# Antibody design against a bacterial GYD domain-containing protein

Target, a GYD domain-containing protein from bacteria: MATYVILAKFTDQGIKTVKNTPKRAAQVAEMATGFGCKVTNVYWTLGEYDVVVTLDAPDDQSLCALGMAIGAQGNVHTQTLRAFTKDEIGAIVAKLP

Starting antibody Fv, numbered sequentially along each chain: VH: QVQLQESGPGLVKPSETLSLTCAVSGHSILDFFYVGWIRQPPGRGLEWIGSIFTTGSTHTNPSLKSRATISVDTSKNQFSLKLNSVTAADTAVYYCAREDNETLEMAYWGQGTLVTVSS VL: DIQLTQSPSFLSASVGDRVTIICRASQGVGSSLAWYQQKPGKAPKLLIYADDNLQSGVPSRFSGSGSGTEFTLTISSLQPEDFATYYCQQSYTNLLTFGQGTKVEIK

This is the structural model for those sequences.
């Protein structure tokens, strides 16, 4: 399992019925289980991005499929980051000379 | 145009299992949404029985959870209800319904099928 | 479980009347409240979702309001086709519940 962060911006469709955004997040969490992914946190944020999601996925292909399923609903545009936990970054920096 | 159609026996004997199938046309149930069952005894209100997300997550009315099983068959574009150990109190019109992805509410309903529990 | 109680359970009204139906929840349901219309022998029809959003194809004389624990369906000028039973329904949890219904009859 690897850690990812999804940064989302509402589309015009997504903001028009934004009162549904908590239920949409719950639906995304259900979708994620179908790809072997687990949503760990959802935050609605001020600034450039409207929603920030943290999740675990078994591989990039599963995360990519989930991202396409989310985007196909037309409520958000997403950008995905492969993230490293404190322990993971510790192991990575230990490789430096 | 999404269409839902209930099918199954209209008469079930007490203590037996009520079994219904809902066929979905005009849309694949491989898309991500809830589908579910709602019933209405004659002259009475609506009672949600349960729902299933297309990835298999199921939620059932606690008053029926010991007796009700909802399942999906993606290869046939169908979902079903089984209700065990029925009594006369289970006599109702049974509706299948599908959640709309924009509203996130049950927006597509079958026409309903009356199931009578009688000797 | 979240229980929904509608007020009134029954009302009698004339064409052109303003009709108001109240739905009270036993606990907060955020903005996850829907309204359905049902005519005899027919399946329920979604009217309002997320408290105050009009479903596509529903006439603008229907409106929803409220939040949290108290919600209102309003029909601004009742039409002959509006005589039906109305249900509120919450979807805040994965355990959906309906109100007991409000029957609107012609006077």
């Amino acid at each position: 399992m690897a850690t990812y962060v999804i940064l989302a911006k509402f589309t015009d469709q997504g903001i028009k019925t934004v009162k549904n955004t908590p239920k949409r997040a719950a639906q995304v969490a259900e979708m994620a289980t179908g790809f072997g992914c687990k949503v760990t946190n959802v935050y609605w944020t001020l600034g450039e991005y409207d929603v920030v999601v943290t999740l675990d996925a078994p591989d990039d292909q599963s995360l990519c499929a989930l991202g396409m399923a989310i985007g196909a609903q037309g409520n958000v545009h997403t950008q995905t980051l492969r993230a490293f936990t404190k322990d993971e970054i510790g192991a990575i920096v230990a490789k430096l000379p | 145009q999404v269409q839902l159609q209930e099918s199954g026996p209209g008469l079930v004997k007490p203590s037996e299992t009520l079994s219904l199938t809902c066929a979905v046309s005009g849309h694949s149930i491989l898309d991500f949404f809830y589908v579910g069952w709602i019933r209405q005894p004659p002259g009475r209100g609506l009672e949600w029985i349960g729902s299933i997300f297309t990835t298999g997550s199921t939620h059932t009315n606690p008053s029926l959870k010991s007796r009700a099983t909802i399942s999906v068959d993606t290869s046939k574009n169908q979902f079903s209800l089984k209700l065990n150990s029925v009594t006369a109190a289970d006599t109702a019109v049974y509706y299948c319904a599908r959640e709309d992805n924009e509203t996130l509410e049950m927006a597509y309903w079958g026409q309903g099928t009356l199931v009578t529990v009688s000797s | 479980d979240i229980q929904l109680t509608q007020s009134p359970s029954f009302l009698s009204a004339s064409v052109g009347d303003r009709v108001t139906i109240i739905c009270r929840a036993s606990q907060g349901v955020g903005s996850s409240l829907a309204w359905y219309q049902q005519k005899p022998g027919k399946a329920p029809k979604l009217l309002i979702y997320a408290d105050d959003n009009l479903q596509s194809g529903v006439p603008s004389r229907f409106s929803g309001s409220g939040s949290g624990t108290e919600f209102t369906l309003t029909i601004s000028s009742l039409q002959p086709e509006d005589f039906a039973t109305y249900y509120c329904q919450q979807s805040y949890t994965n355990l959906l519940t309906f109100g007991q219904g409000t029957k609107v009859e012609i006077k």

All structures and binding effects here are computed predictions, not measurements, and may be mistaken.

1. Light-chain D52W gives a predicted loss against the starting design. Asp52, in CDR-L2, forms a salt bridge with target Lys19, whereas tryptophan can only rest against the lysine. Heavy-chain contacts also shift, and Tyr34 loses its hydrogen bond to target Glu30. The extra bulk appears to be a poor exchange for the charge pair.

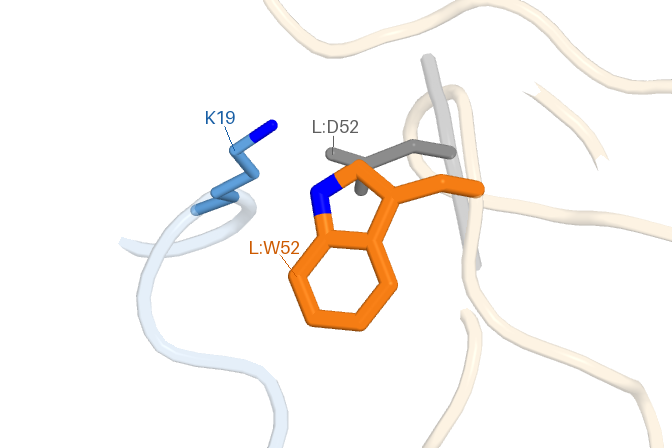
Light-chain D52W beside target Lys19, with the old side chain in gray, the new one in orange and the target residue in blue. In every panel, a dashed line is a polar contact in that particular model; the description keeps to bonds found in a majority of the models.

2. Heavy-chain F32Y and Y34K with light-chain S31L and N53L are predicted to impair binding. In CDR-H1, Tyr32 keeps the contact with target Phe35 and reaches Ala69, but loses Met31 and the backbone hydrogen bond to Gln27. Lys34 replaces a hydrogen bond to target Glu30 with a salt bridge, and both light-chain leucines lie against target Lys19. The new charge pair does not carry the set, and no single mutation can be blamed.

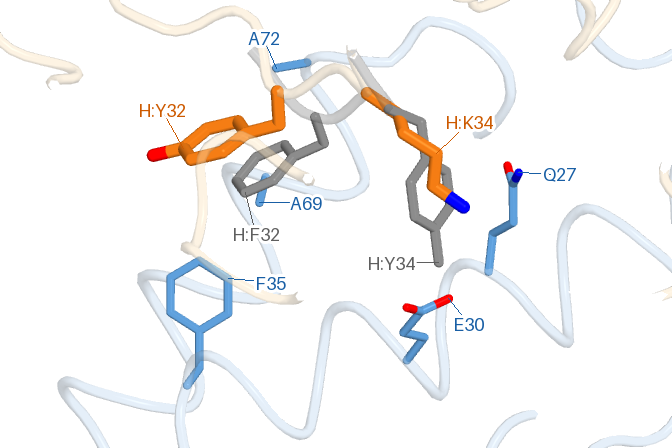
Heavy-chain F32Y and Y34K near target Gln27, Glu30, Phe35, Ala69 and Ala72, with the old binder laid onto the new pose.

3. Light-chain V29I brings a predicted gain. Neither valine nor isoleucine at this CDR-L1 position makes steady contact with the target. Elsewhere, light-chain Asp51 gains a salt bridge with target Lys19, light-chain Ser91 packs against target Lys23, and heavy-chain Tyr34 packs against target Glu30. The extra methyl group may act indirectly, by adjusting how the loops sit. V29I is carried forward in the best design so far.

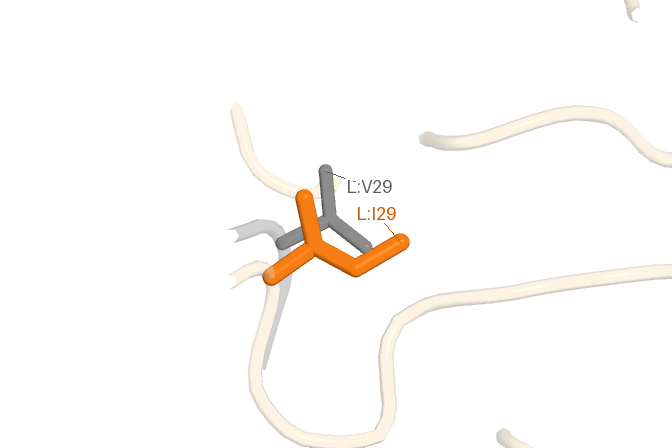
Light-chain V29I, with no target residue close enough to be drawn.

4. Combining heavy-chain L104F with light-chain S32T, A50I and S91G leads to a large predicted loss. Phe104, in CDR-H3, touches more target residues than leucine but loses the backbone hydrogen bond to target Lys23. Gly91 has no side chain and gives up serine's hydrogen bond and packing with the same lysine. Thr32 and Ile50 keep their predecessors' contacts, while the salt bridge from light-chain Asp51 to target Lys19 disappears. Poorer pairing of the two lysines is a plausible cause.

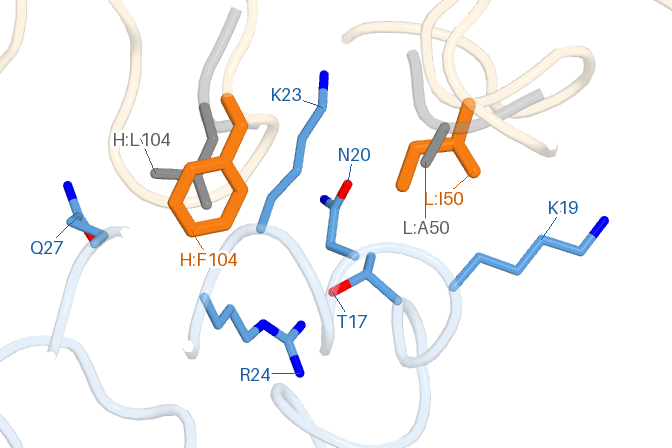
Heavy-chain L104F and light-chain A50I with target Thr17, Lys19, Asn20, Lys23, Arg24 and Gln27.

5. Heavy-chain Y34N, F53A, S57K and E99I are predicted to impair binding severely. The complex cannot be modelled with confidence, so the new contacts are unknown. In the best design so far, Tyr34 and Ser57 hydrogen-bond to target Glu30, Phe53 covers target Gln27, Glu30 and Met31, and Glu99 only grazes Gln27. Replacing three partners of Glu30 at once probably dismantles this patch.

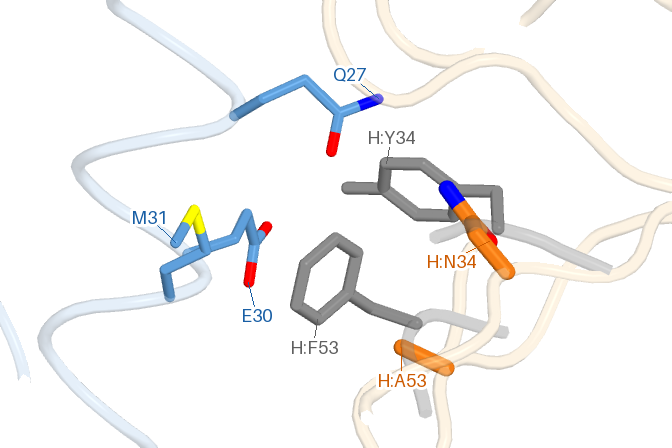
Heavy-chain F53A and Y34N laid onto the earlier design's pose, near target Gln27, Glu30 and Met31.

6. Light-chain S31Y leaves predicted binding essentially unchanged. Serine and tyrosine both lie against target Lys19, and the ring adds no new partner. This CDR-L1 position seems to have room for a larger side chain without rewarding it. Ser31 stays.

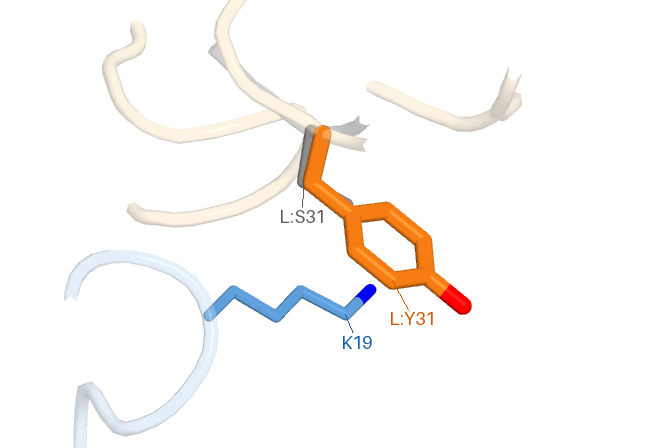
Light-chain S31Y next to target Lys19.

7. Heavy-chain I29V, E102Q and E105D with light-chain Q55A are predicted to improve binding. In CDR-H3, Glu102 only brushes target Gln13 and Asn20. Gln102 hydrogen-bonds to Gln13 and to the backbone of target Gln73, while its own backbone bonds to Asn20. An amide can donate hydrogen bonds as well as accept them, which may suit this neutral polar site better than a carboxylate.

Asp105 keeps the salt bridge with target Lys23, and the other two positions have no steady target contact before or after. Gln102 offers the most visible explanation, but its effect is not isolated. All four mutations join light-chain V29I in the best design so far.

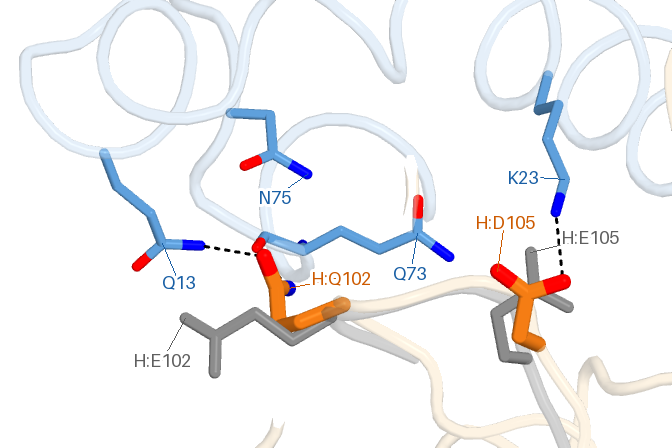
Heavy-chain E102Q and E105D with target Gln13, Lys23, Gln73 and Asn75.

8. A large predicted loss follows heavy-chain L30I and S57Y with light-chain D52P and N53Q. Ile30 keeps leucine's contact with target Ala72, and Gln53, like asparagine, hardly reaches the target. Tyr57 leans on target Glu30 without serine's hydrogen bond, and heavy-chain Tyr34 and Phe53 no longer pack there. Pro52 gives up the salt bridge with target Lys19. The set probably suffers from weakening two polar anchors together.

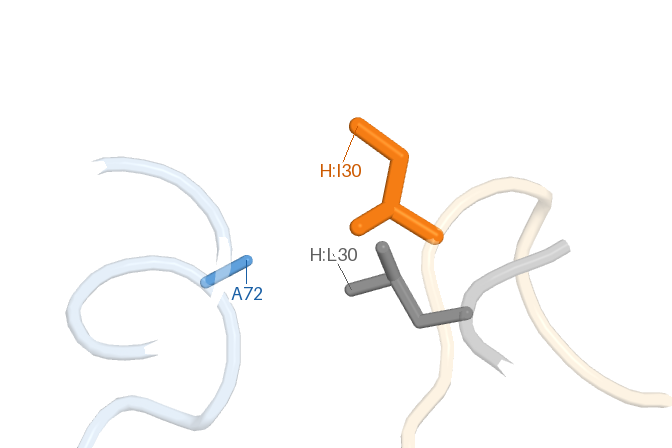
Heavy-chain L30I beside target Ala72.

9. Heavy-chain Y34H, F53S and L104Q with light-chain S31D produce a large predicted loss. No reliable binding arrangement emerges. The mutations replace the two rings around target Glu30, the leucine against target Lys23 and Arg24, and the serine beside target Lys19. Losing so much nonpolar surface may be responsible, though the individual effects cannot be separated.

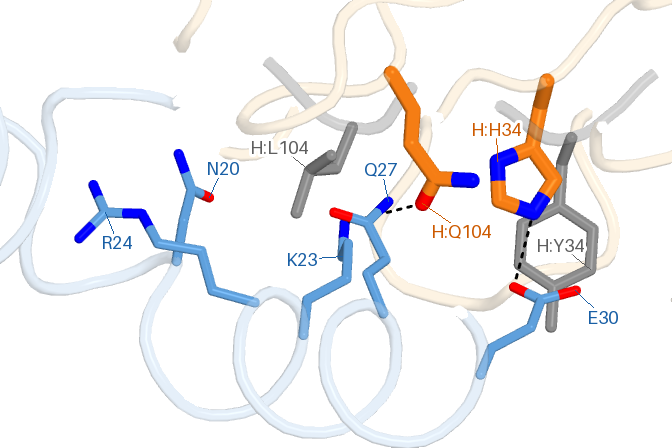
Heavy-chain L104Q and Y34H with target Asn20, Lys23, Arg24, Gln27 and Glu30.

10. With heavy-chain T55S, Q102D, L104V and D105E, the predicted loss is large. Asp102 gains a salt bridge with target Arg24 but drops the hydrogen bonds to target Gln13 and Gln73. Val104 keeps leucine's contacts and adds target Gln27, which heavy-chain Phe53 no longer packs against. Glu105 still pairs with target Lys23, and Ser55 remains peripheral. The result fits a preference for an amide at position 102, without proving it.

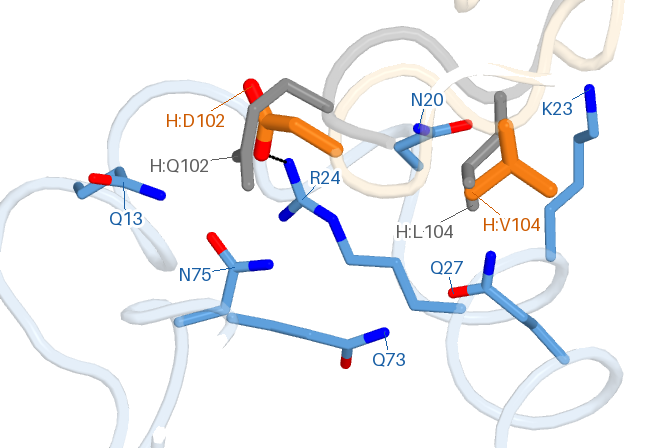
Heavy-chain L104V and Q102D with target Gln13, Asn20, Lys23, Arg24, Gln27, Gln73 and Asn75.

11. Heavy-chain F53D alone is predicted to impair binding sharply. The phenylalanine in CDR-H2 lies across Gln27, Glu30 and Met31 on a target helix. Aspartate loses that packing and puts a negative charge close to Glu30, while heavy-chain Phe32 loses contact with target Phe35. Both repulsion and the missing ring probably matter, and the latter would also fit candidates 5 and 9.

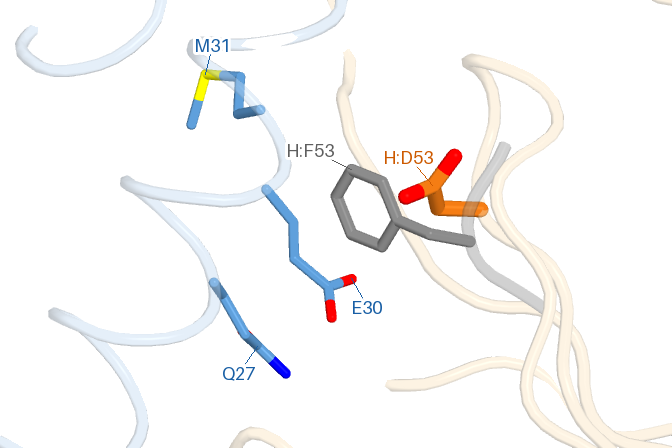
Heavy-chain F53D facing target Gln27, Glu30 and Met31.

12. Heavy-chain T103S makes no appreciable difference to predicted binding. This CDR-H3 residue hydrogen-bonds to target Asn20 through its backbone, and serine does the same. Threonine's methyl group therefore seems dispensable. The best design so far keeps Thr103.

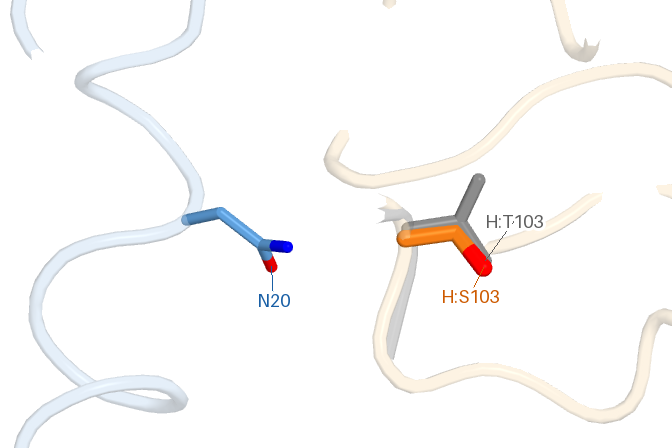
Heavy-chain T103S next to target Asn20.

13. Heavy-chain S57Y, now on its own, results in a predicted loss. As in candidate 8, a hydrogen bond from CDR-H2 to target Glu30 becomes simple packing. Light-chain Ser91 also stops packing against target Lys23. Tyrosine has a hydroxyl too, but presumably holds it too far from the backbone to meet the carboxylate as serine does.

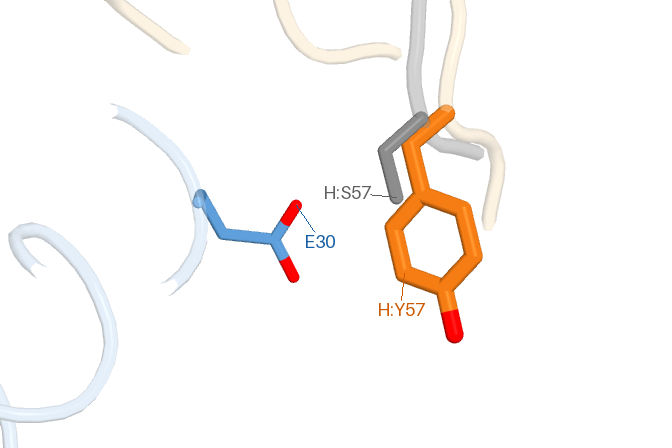
Heavy-chain S57Y beside target Glu30.

14. Heavy-chain T55D is predicted to impair binding. Thr55 sits at the edge of the interface, in faint contact with target Glu30, Thr33 and Gly34. Aspartate gains a hydrogen bond to Thr33 but brings a like charge near Glu30, and heavy-chain Tyr34 stops packing against that glutamate. Repulsion seems to outweigh the new bond.

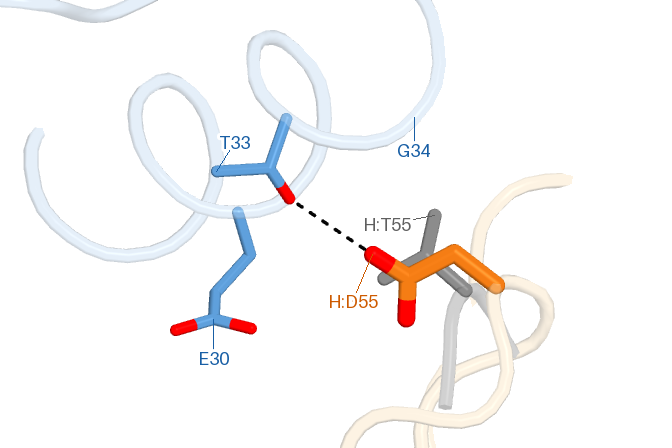
Heavy-chain T55D with target Glu30, Thr33 and Gly34.

15. For light-chain D52F, the outcome is a large predicted loss. Phenylalanine keeps the packing against target Lys19 but cannot form the salt bridge. Despite some new heavy-chain contacts, Tyr34 loses its hold on target Glu30 and Gln102 loses its bond to target Gln13. Together with the tryptophan and proline variants, this suggests that light-chain position 52 needs its negative charge.

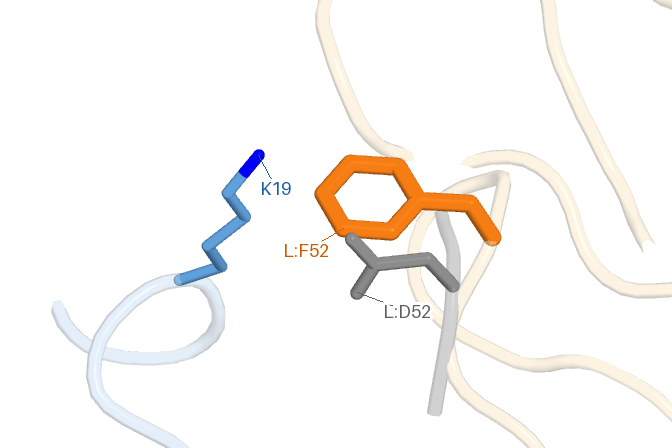
Light-chain D52F beside target Lys19.

16. Heavy-chain F53H, Q102F and L104F with light-chain D51T are predicted to impair binding greatly. The placement on the target is too uncertain to assign contacts. The mutations remove the hydrogen-bonding amide of Gln102 and the charge that pairs Asp51 with target Lys19, and they alter two main packing residues. Any of these could contribute.

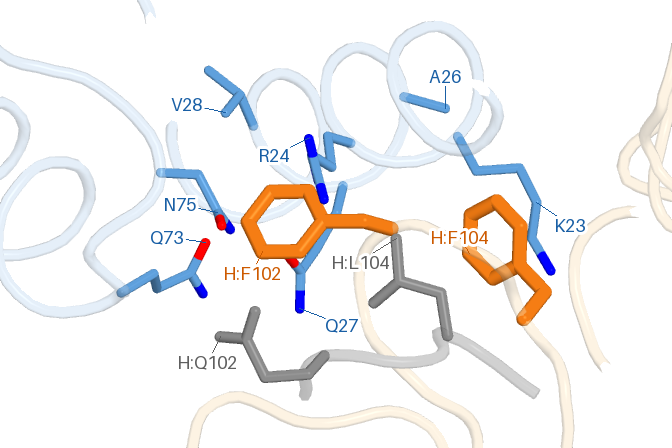
Heavy-chain L104F and Q102F laid onto the earlier design's pose, near target Lys23, Arg24, Ala26, Gln27, Val28, Gln73 and Asn75.

17. Light-chain A50S yields a predicted loss. Ala50, in CDR-L2, fits against target Lys19 and Asn20, whereas serine makes only slight contact and no hydrogen bond with them. Heavy-chain Gln102 also shifts, gaining other contacts but losing its bond to the backbone of target Gln73. A hydroxyl seems less suited to this spot than a plain methyl group.

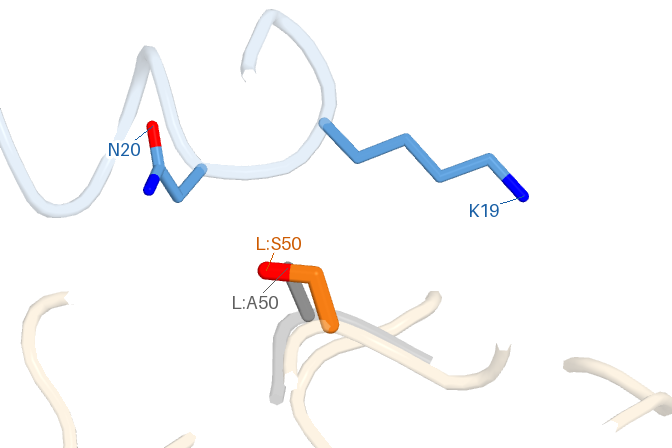
Light-chain A50S with target Lys19 and Asn20.

The best design overall is candidate 7, carrying heavy-chain I29V, E102Q and E105D and light-chain V29I and Q55A. It shows a large predicted gain over the starting design, and its interface is modelled with moderate confidence.

Final design: VH: QVQLQESGPGLVKPSETLSLTCAVSGHSVLDFFYVGWIRQPPGRGLEWIGSIFTTGSTHTNPSLKSRATISVDTSKNQFSLKLNSVTAADTAVYYCAREDNQTLDMAYWGQGTLVTVSS VL: DIQLTQSPSFLSASVGDRVTIICRASQGIGSSLAWYQQKPGKAPKLLIYADDNLASGVPSRFSGSGSGTEFTLTISSLQPEDFATYYCQQSYTNLLTFGQGTKVEIK

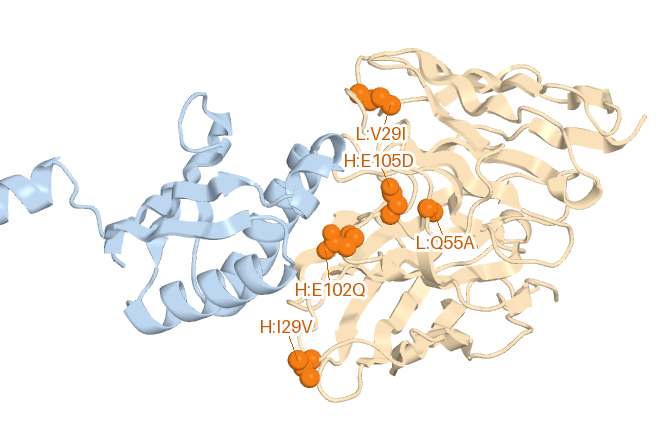
The whole final complex, with the target in pale blue, the binder in pale orange and the side chains that differ from the start as orange spheres.

For this target, the predictions favor acidic partners for two lysines: light-chain Asp51 and Asp52 for target Lys19, and heavy-chain Asp105, helped by the hydroxyl of light-chain Ser91, for target Lys23. Around target Glu30 they favor hydrogen-bond donors, heavy-chain Tyr34 and the small Ser57. Beside these, the rings of heavy-chain Phe53 and Phe32 cover target Met31, and Phe32 also reaches target Phe35.

In CDR-H3, the favored design has an amide at position 102 for target Gln13 and Gln73, backbone bonds to target Asn20, and Leu104 against target Lys23 and Arg24, although the choices at 102 and 104 were only tested alongside other mutations. In the light chain, the predictions favor a small nonpolar residue at position 50 and isoleucine behind the interface at position 29. Light-chain position 31 tolerates tyrosine, and heavy-chain position 103 tolerates serine.

The predictions argue against negative charge near target Glu30, against losing the ring of heavy-chain Phe53, and against trading the polar contacts of light-chain Asp52 or heavy-chain Ser57 for aromatic bulk.